Q: The target is a DUF2922 domain-containing protein from Eubacteriales: MKRALEMAFKREDDKISKFILPNPRQDLTPQEVKAAMESILSQNVFRISGAELTEIDAAKLIVTTEEVLELA

The starting antibody Fv, with its heavy (HC) and light (LC) chains each numbered sequentially, is: VH: EVQLVQSGAEVKKPGASVKVSCKASGYTFTNYSIHWVRQAPGQGLEWIGGIDPVYGETKYRRKFQGRVTMTADTSTSTVYMELSSLRSEDTAVYYCTRFNSLGSIGSFEYWGQGTLVTVSS VL: DVQVTQSPSSLSASVGDRVTITCRSSQSGPDDLIILISSWYLHKPGKAPQLLIYGTALRESGVPDRFSGSGSGTDFTLTISSLQPEDFATYYCLQDLDGVSTFGQGTKVEIK

This is the structural model for those sequences.
């Protein structure tokens, strides 16, 4: 089972940019994730193609599972 | 206090395998992945791979795929890295380090003391 | 895999000098909408690497404010505003993409 935290932000050019954090803590709360995303915005240190991040869009915990089928 | 304590130095012959342990303390072991980084003499730092201790999910640098195996034992809070088919260029200091998810975002703050593995005939 | 090129490979400097080290990653992963971050490490012989900068520009606790980081897209910079005797070391940037971490080749900062 692979786990990743996707933190999405709106940009001033109306595009969405994402941080992808692999292997997030098992005990993350929505409050901790929101606080981290607010900290990222308040530092205002990220530029993508010259565009600033303007606001929080969404956060997802993405879980991927694979089941190997036995082929007889 | 977060601590990562590694097993002692190893001397191996070419073609053998080595298994290095990393015992974690001072935090909830199952909440963080453990990664391995090595430095050969005169070379830079090289990331080898990492393991999620809850699900055993691993990710390895392509050049080590097929030669490295990482495992975790939650009952002892210990991660192991086994490197097989050893060559002289595998001589290095091997570090375990903890990946920080939201604290120091996407970084390796805590490191083991290092384990010297020497591969010589 | 992401390729990370660090520049320069070595430099000579005096105490008090401003030092700038750059790190460029290839973006061979997903599209350009993924935010890349960097972290920076100081490494001295016989010691484990020491985290200096995380999240591209954030100083780790206890790291002096003469160290600063910045970055945009795939280009990242570590700056030491006034070099001190304890700063002569090898510096590494680290990039993480798709769960794979890649170090730059290192920059050795030597006394002039």
């Amino acid at each position: 089972m692979k786990r990743a935290l996707e933190m999405a932000f709106k940009r001033e050019d109306d595009k969405i940019s994402k941080f992808i954090l692999p292997n997030p803590r098992q005990d993350l709360t929505p409050q901790e994730v929101k606080a981290a995303m607010e900290s990222i915005l308040s530092q205002n240190v990220f530029r993508i193609s010259g565009a600033e991040l303007t606001e929080i869009d969404a956060a997802k915990l993405i879980v991927t599972t694979e089941e190997v089928l036995e082929l007889a | 206090e977060v601590q990562l304590v590694q097993s002692g130095a190893e001397v191996k012959k070419p073609g053998a395998s080595v298994k290095v342990s990393c015992k974690a303390s001072g935090y909830t072991f199952t909440n963080y992945s453990i990664h391995w980084v090595r430095q050969a003499p005169g070379q830079g730092l090289e990331w080898i791979g990492g393991i999620d201790p809850v699900y055993g999910e691993t990710k390895y640098r392509r050049k080590f795929q097929g030669r490295v195996t990482m495992t975790a034992d939650t009952s002892t809070s210990t991660v192991y890295m086994e490197l097989s088919s050893l060559r002289s260029e595998d001589t290095a200091v091997y570090y375990c380090t903890r990946f920080n998810s939201l604290g120091s975002i996407g970084s390796f703050e805590y490191w083991g003391q290092g384990t010297l593995v020497t591969v010589s005939s | 895999d992401v390729q990370v090129t660090q520049s320069p490979s070595s430099l000579s400097a005096s105490v008090g000098d401003r030092v700038t080290i750059t790190c460029r990653s290839s973006q061979s992963g997903p599209d350009d909408l993924i935010i890349l971050i960097s972290s920076w490490y100081l490494h001295k012989p016989g010691k484990a690497p020491q985290l200096l900068i995380y999240g591209t520009a954030l100083r780790e606790s206890g790291v002096p404010d003469r160290f600063s980081g910045s970055g945009s897209g795939t280009d990242f910079t570590l700056t030491i505003s006034s070099l001190q005797p304890e700063d002569f070391a090898t510096y590494y940037c680290l990039q993480d993409l798709d769960g794979v971490s890649t170090f730059g080749q290192g920059t050795k900062v030597e006394i002039k």

A: The structures and effects described here are all computed predictions, not measurements.

Q: How would you classify the candidate with leucine in place of HC Tyr55 and phenylalanine in place of HC Ser101?

A: Affinity-reducing, by prediction. Originally, HC Tyr55 rests on the target's Met1, while HC Ser101 touches its Leu21 and Pro24 and hydrogen-bonds to its Arg25 backbone. The candidate has no reliable modelled pose, and neither edit can be blamed alone.

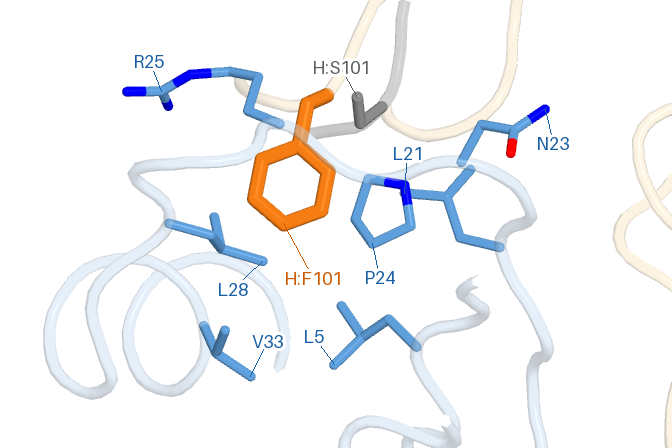
Phenylalanine in place of HC Ser101 near target Leu21, Pro24 and Arg25, with the old side chain gray, the new one orange and target residues blue. Each close-up shows one of several predicted models, with close polar atoms joined by dashes; the text goes by what most predictions agree on, which may be fewer bonds.

Q: Could phenylalanine in place of LC Ile35 cost the binder some grip?

A: Yes, the predicted grip loosens. The isoleucine nestles among the target's Ser17, Lys18, Phe19, Ile48 and Leu53, sharing a backbone hydrogen bond with Lys18. A rigid ring may fit poorly there, but the new pose is too uncertain to tell.

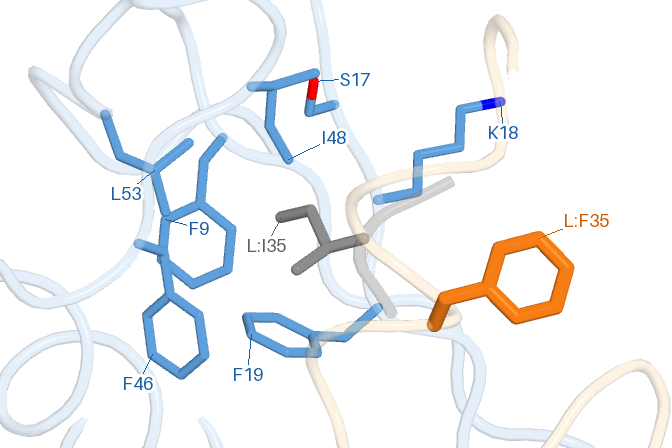
Phenylalanine in place of LC Ile35, overlaid on the earlier pose near target Phe19, Ile48 and Leu53.

Q: What's the verdict on arginine in place of HC Tyr55 with threonine in place of HC Ser101?

A: Unfavourable, with weaker predicted binding. The binder cannot be placed with confidence, so the fate of the contacts around target Met1 and Arg25 is unclear, as is each edit's share of the loss.

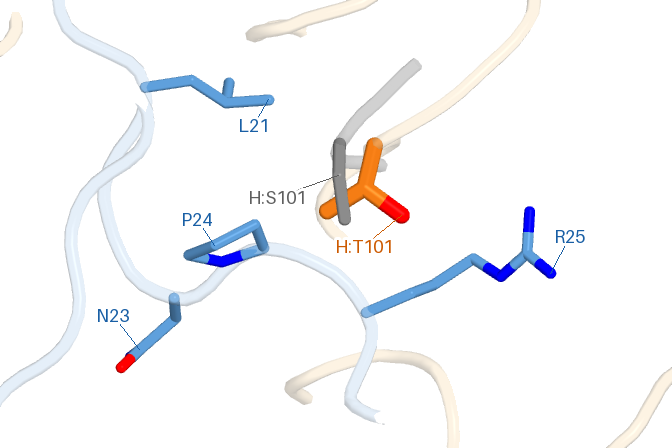
Threonine in place of HC Ser101, near target Leu21, Pro24 and Arg25.

Q: What does serine in place of HC Asn31 do to affinity?

A: Nothing meaningful; predicted affinity holds steady. The asparagine hydrogen-bonds to the target's Asp27, whereas the shorter serine only grazes that loop, so the bond seems dispensable.

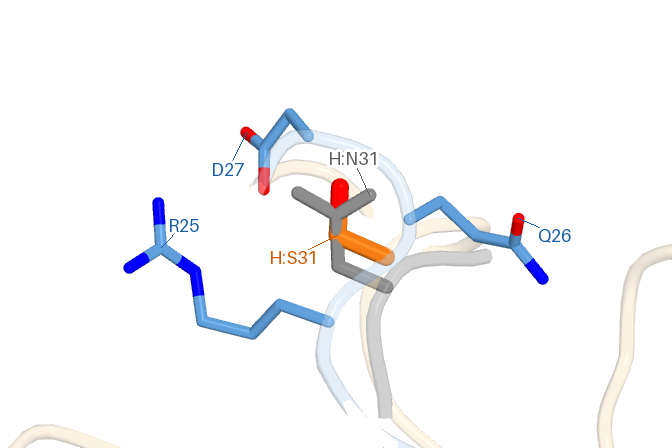
Serine in place of HC Asn31, near target Arg25, Gln26 and Asp27.

Q: Would aspartate in place of LC Leu33 likely compromise the hold?

A: Unlikely; the modelled hold stays about the same. Both residues make a backbone-to-backbone hydrogen bond with the target's Lys18, which may explain the tolerance. Elsewhere, HC Leu102 loses touch with target Val33.

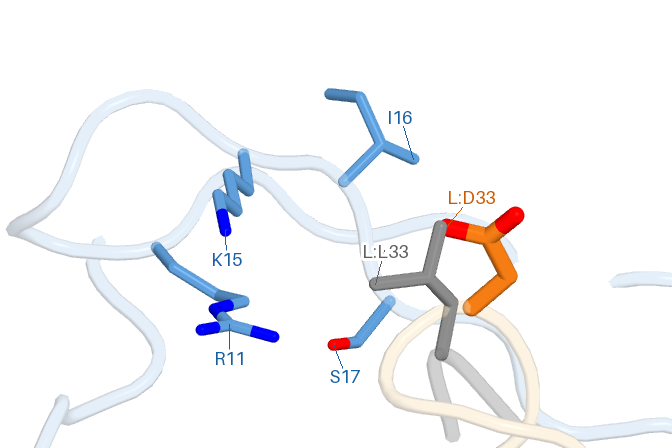
Aspartate in place of LC Leu33, near target Arg11, Lys15, Ile16 and Ser17.

Q: Should histidine in place of HC Tyr55 be considered a downgrade from the running best?

A: No, essentially a lateral move in predicted binding. Histidine lies against the target's Met1 as tyrosine does, so the smaller ring apparently suffices.

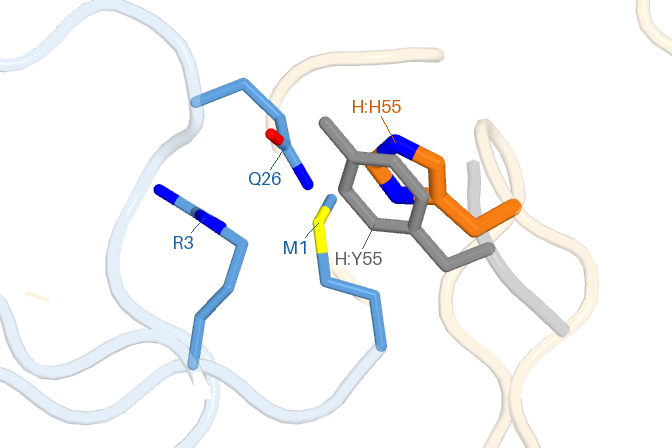
Histidine in place of HC Tyr55, near target Met1, Arg3 and Gln26.

Q: Is lysine in place of LC Asp32 affinity-enhancing, affinity-reducing or neutral?

A: It is predicted to reduce affinity. The aspartate only brushes the target's Ser49, and the charge reversal yields no dependable pose, so the contacts don't explain the loss. The starting design remains the running best.

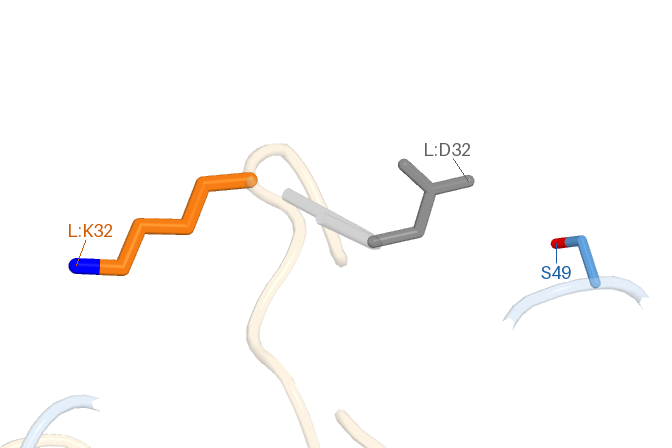
Lysine in place of LC Asp32, overlaid on the earlier pose near target Ser49.

Q: Could aspartate in place of LC Leu33, together with tyrosine in place of LC Gly99, loosen the grip?

A: No, the predicted grip tightens, and both edits carry forward. Glycine scarcely reaches the target's Pro22, but tyrosine lies against its Lys2, Arg3 and Pro22 and hydrogen-bonds to the Arg3 backbone. LC Asp33 keeps its backbone bond and is neutral alone, so the tyrosine probably drives the gain. That gain comes despite HC Lys59 nearing the like-charged target Lys2, HC Phe99 leaving target Leu21, and HC Leu102 leaving target Val33.

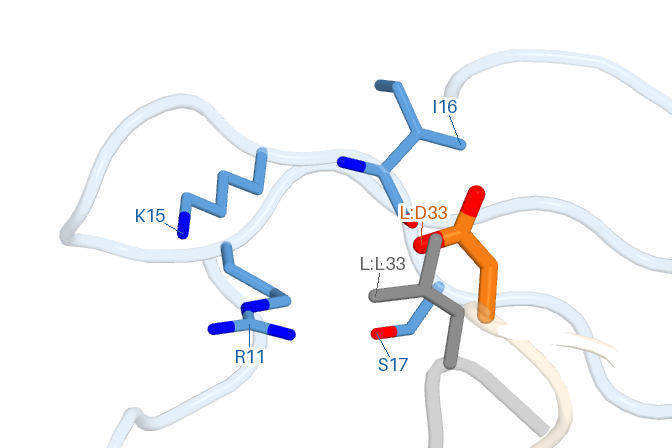
Aspartate in place of LC Leu33 in the paired candidate, near target Arg11, Lys15, Ile16 and Ser17.

Q: What's the verdict on aspartate in place of HC Tyr55?

A: Neutral. Predicted binding is unchanged, and tyrosine stays. Its packing against the target's Met1 and Arg3 gives way to a hydrogen bond with the Met1 backbone, possibly an even trade.

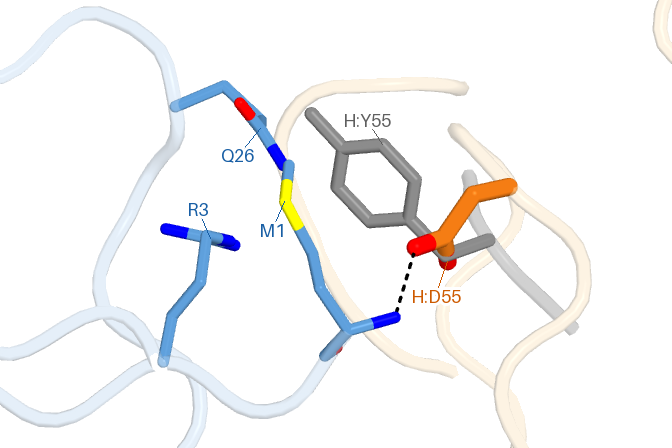
Aspartate in place of HC Tyr55, near target Met1, Arg3 and Gln26.

Q: What do arginine in place of HC Ser33 and glycine in place of LC Asp33 do to affinity?

A: They lower the computed affinity, so neither is kept. The HC position still touches target Asn23 and the LC backbone still bonds to target Lys18, but HC Val54 slips off target Gln26. Arginine's bulk or glycine's flexibility could be responsible.

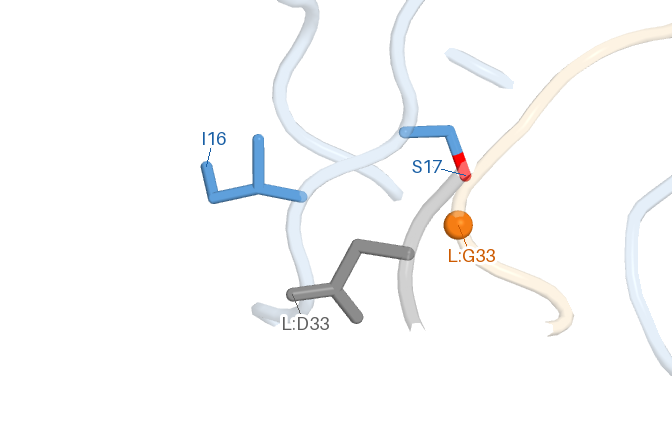
Glycine in place of LC Asp33, near target Ile16 and Ser17.

Q: Would phenylalanine in place of HC Ile105 likely compromise the hold?

A: Unlikely; the hold is expected to tighten, making this the running best. Both side chains meet the target's Leu21 and Ile40, and the larger ring may cover this hydrophobic patch between strand and helix more fully. Meanwhile, LC Ile35 loses contact with target Leu53.

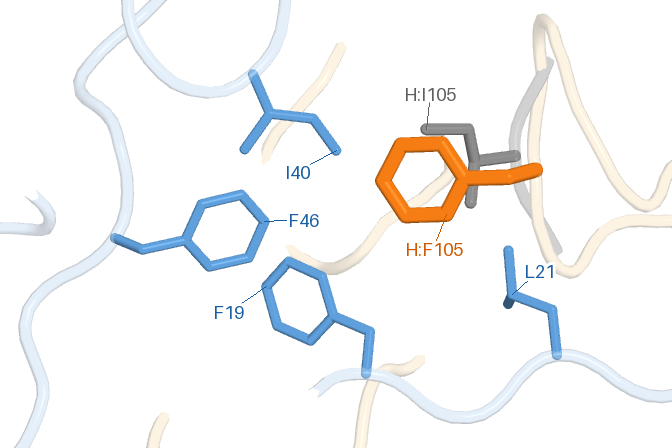
Phenylalanine in place of HC Ile105, near target Phe19, Leu21, Ile40 and Phe46.

Q: Is histidine in place of HC Leu102 a downgrade from the running best?

A: No, the prediction is a lateral move, and leucine stays. Leucine leans on the target's helix at Glu32 and Ala36, while histidine finds no stable partner. The binder shifts, losing some contacts and gaining others, such as HC Ser104 against target Met7, which may compensate.

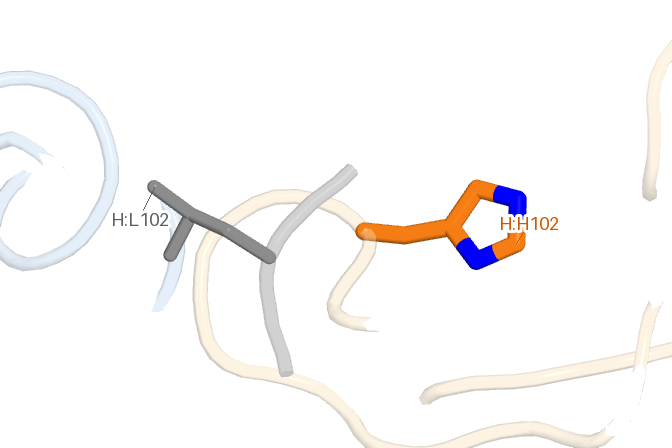
Histidine in place of HC Leu102, with the earlier binder overlaid on the new pose.

Q: How would you classify glutamine in place of HC Tyr32?

A: Neutral for predicted affinity, so it isn't adopted. Glutamine lies along the target's Arg25 as tyrosine does, suggesting that this contact needs no aromatic ring.

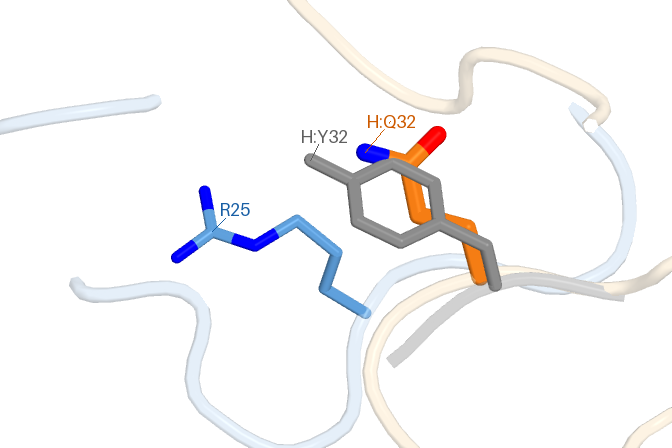
Glutamine in place of HC Tyr32, beside target Arg25.

Q: Could alanine in place of HC Gly106 cost some grip?

A: No, the modelled grip tightens, and the edit joins the running best. Glycine skims the target's Leu21, and alanine only skims its Leu21 and Pro22, so direct contact explains little. Nearby, HC Phe99 gains target Asn23 and HC Leu102 gains target Leu5. HC Ser101 leaves target Pro24 and moves its hydrogen bond from the target's Arg25 backbone to that of Pro22. Alanine is less flexible than glycine and may settle the loop into a better-fitting shape.

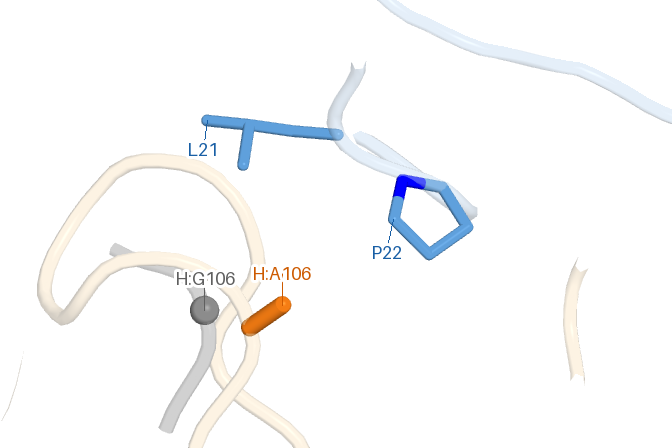
Alanine in place of HC Gly106, near target Leu21 and Pro22.

Q: What's the verdict on tyrosine in place of HC Phe99?

A: Unfavourable, with weaker predicted binding, so phenylalanine stays. The ring keeps the target's Pro22 but loses its Asn23, and the HC Ser101 hydrogen bond returns to target Arg25. The added hydroxyl may disturb the loop's seating.

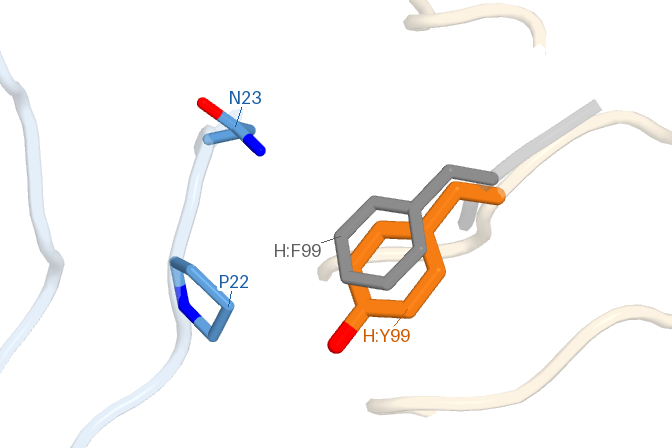
Tyrosine in place of HC Phe99, near target Pro22 and Asn23.

Q: What does proline in place of HC Phe105 do to affinity?

A: It lowers predicted affinity sharply and is dropped. In the running best, phenylalanine spans the target's Phe19 and Ile40; proline reaches only Phe19. HC Phe99 also loses target Asn23, and HC Ser101 its bond to target Pro22. Proline probably both removes hydrophobic coverage and distorts the loop's backbone.

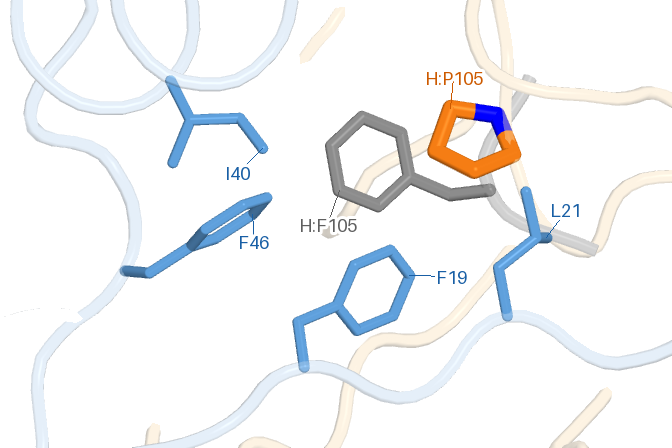
Proline in place of HC Phe105, near target Phe19, Leu21, Ile40 and Phe46.

Q: Would tyrosine in place of HC Leu102, with valine in place of LC Ile34, likely compromise the hold?

A: Yes, the predicted hold weakens. HC Leu102 sits among the target's hydrophobic Leu5, Met7, Leu28, Val33 and Ala36. Tyrosine retains only Leu28 of these, instead touching and hydrogen-bonding to target Arg25 and Glu32. The shorter LC Val34 keeps target Ile20 but gives up target Lys18. Lost packing plausibly outweighs the new bonds, though either edit could be responsible.

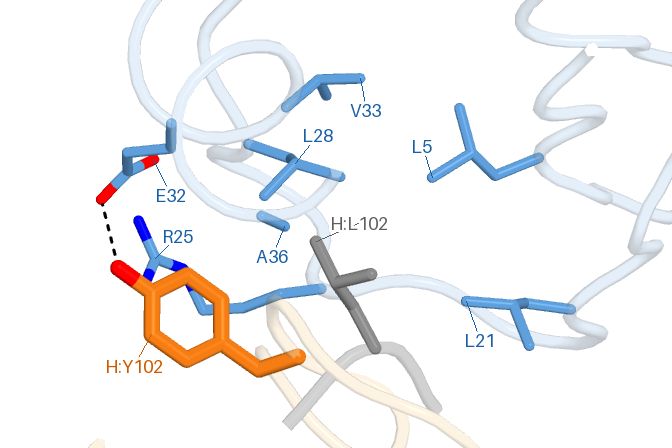
Tyrosine in place of HC Leu102, near target Leu5, Arg25, Leu28 and Glu32.

Q: Which candidate is best overall?

A: The one carrying LC Asp33, LC Tyr99, HC Phe105 and HC Ala106. It has a confidently modelled interface and is predicted to bind far better than the start: VH: EVQLVQSGAEVKKPGASVKVSCKASGYTFTNYSIHWVRQAPGQGLEWIGGIDPVYGETKYRRKFQGRVTMTADTSTSTVYMELSSLRSEDTAVYYCTRFNSLGSFASFEYWGQGTLVTVSS VL: DVQVTQSPSSLSASVGDRVTITCRSSQSGPDDDIILISSWYLHKPGKAPQLLIYGTALRESGVPDRFSGSGSGTDFTLTISSLQPEDFATYYCLQDLDYVSTFGQGTKVEIK

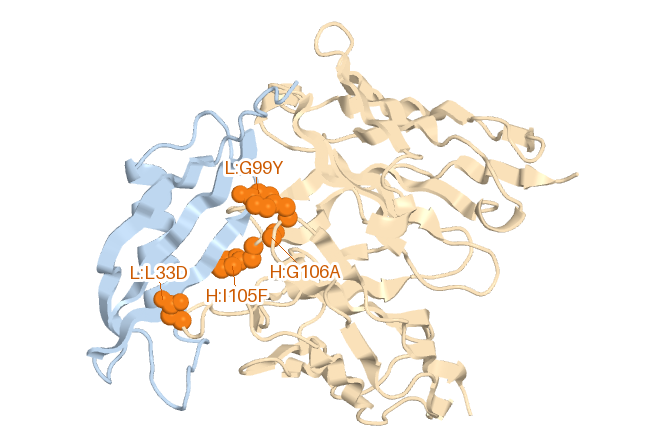
The whole final complex, with the target pale blue, the binder pale orange and side chains that differ from the start as orange spheres.

Q: What does this target want from a binder?

A: The predictions favour hydrophobic coverage from the third HC binding loop: phenylalanine at HC 105 against target Phe19 and Ile40, phenylalanine at HC 99 against target Pro22 and Asn23, and alanine at HC 106, perhaps for shape. Leucine suits HC 102, although histidine is tolerated in an earlier background.

On the LC, they favour tyrosine at 99, reaching target Lys2, Arg3 and Pro22, and isoleucine at 35. The backbones of LC 33 and 35 pair with target Lys18, which also forms a salt bridge with LC Asp33 in the final model. HC 31, 32 and 55 look more forgiving, each accepting a polar replacement.

The predictions disfavour proline at HC 105 most strongly, and also tyrosine at HC 99, phenylalanine at LC 35 and lysine at LC 32. Larger residues at HC 33 or 101, tyrosine at HC 102, glycine at LC 33 and valine at LC 34 warrant caution, though the evidence against them comes only from paired edits.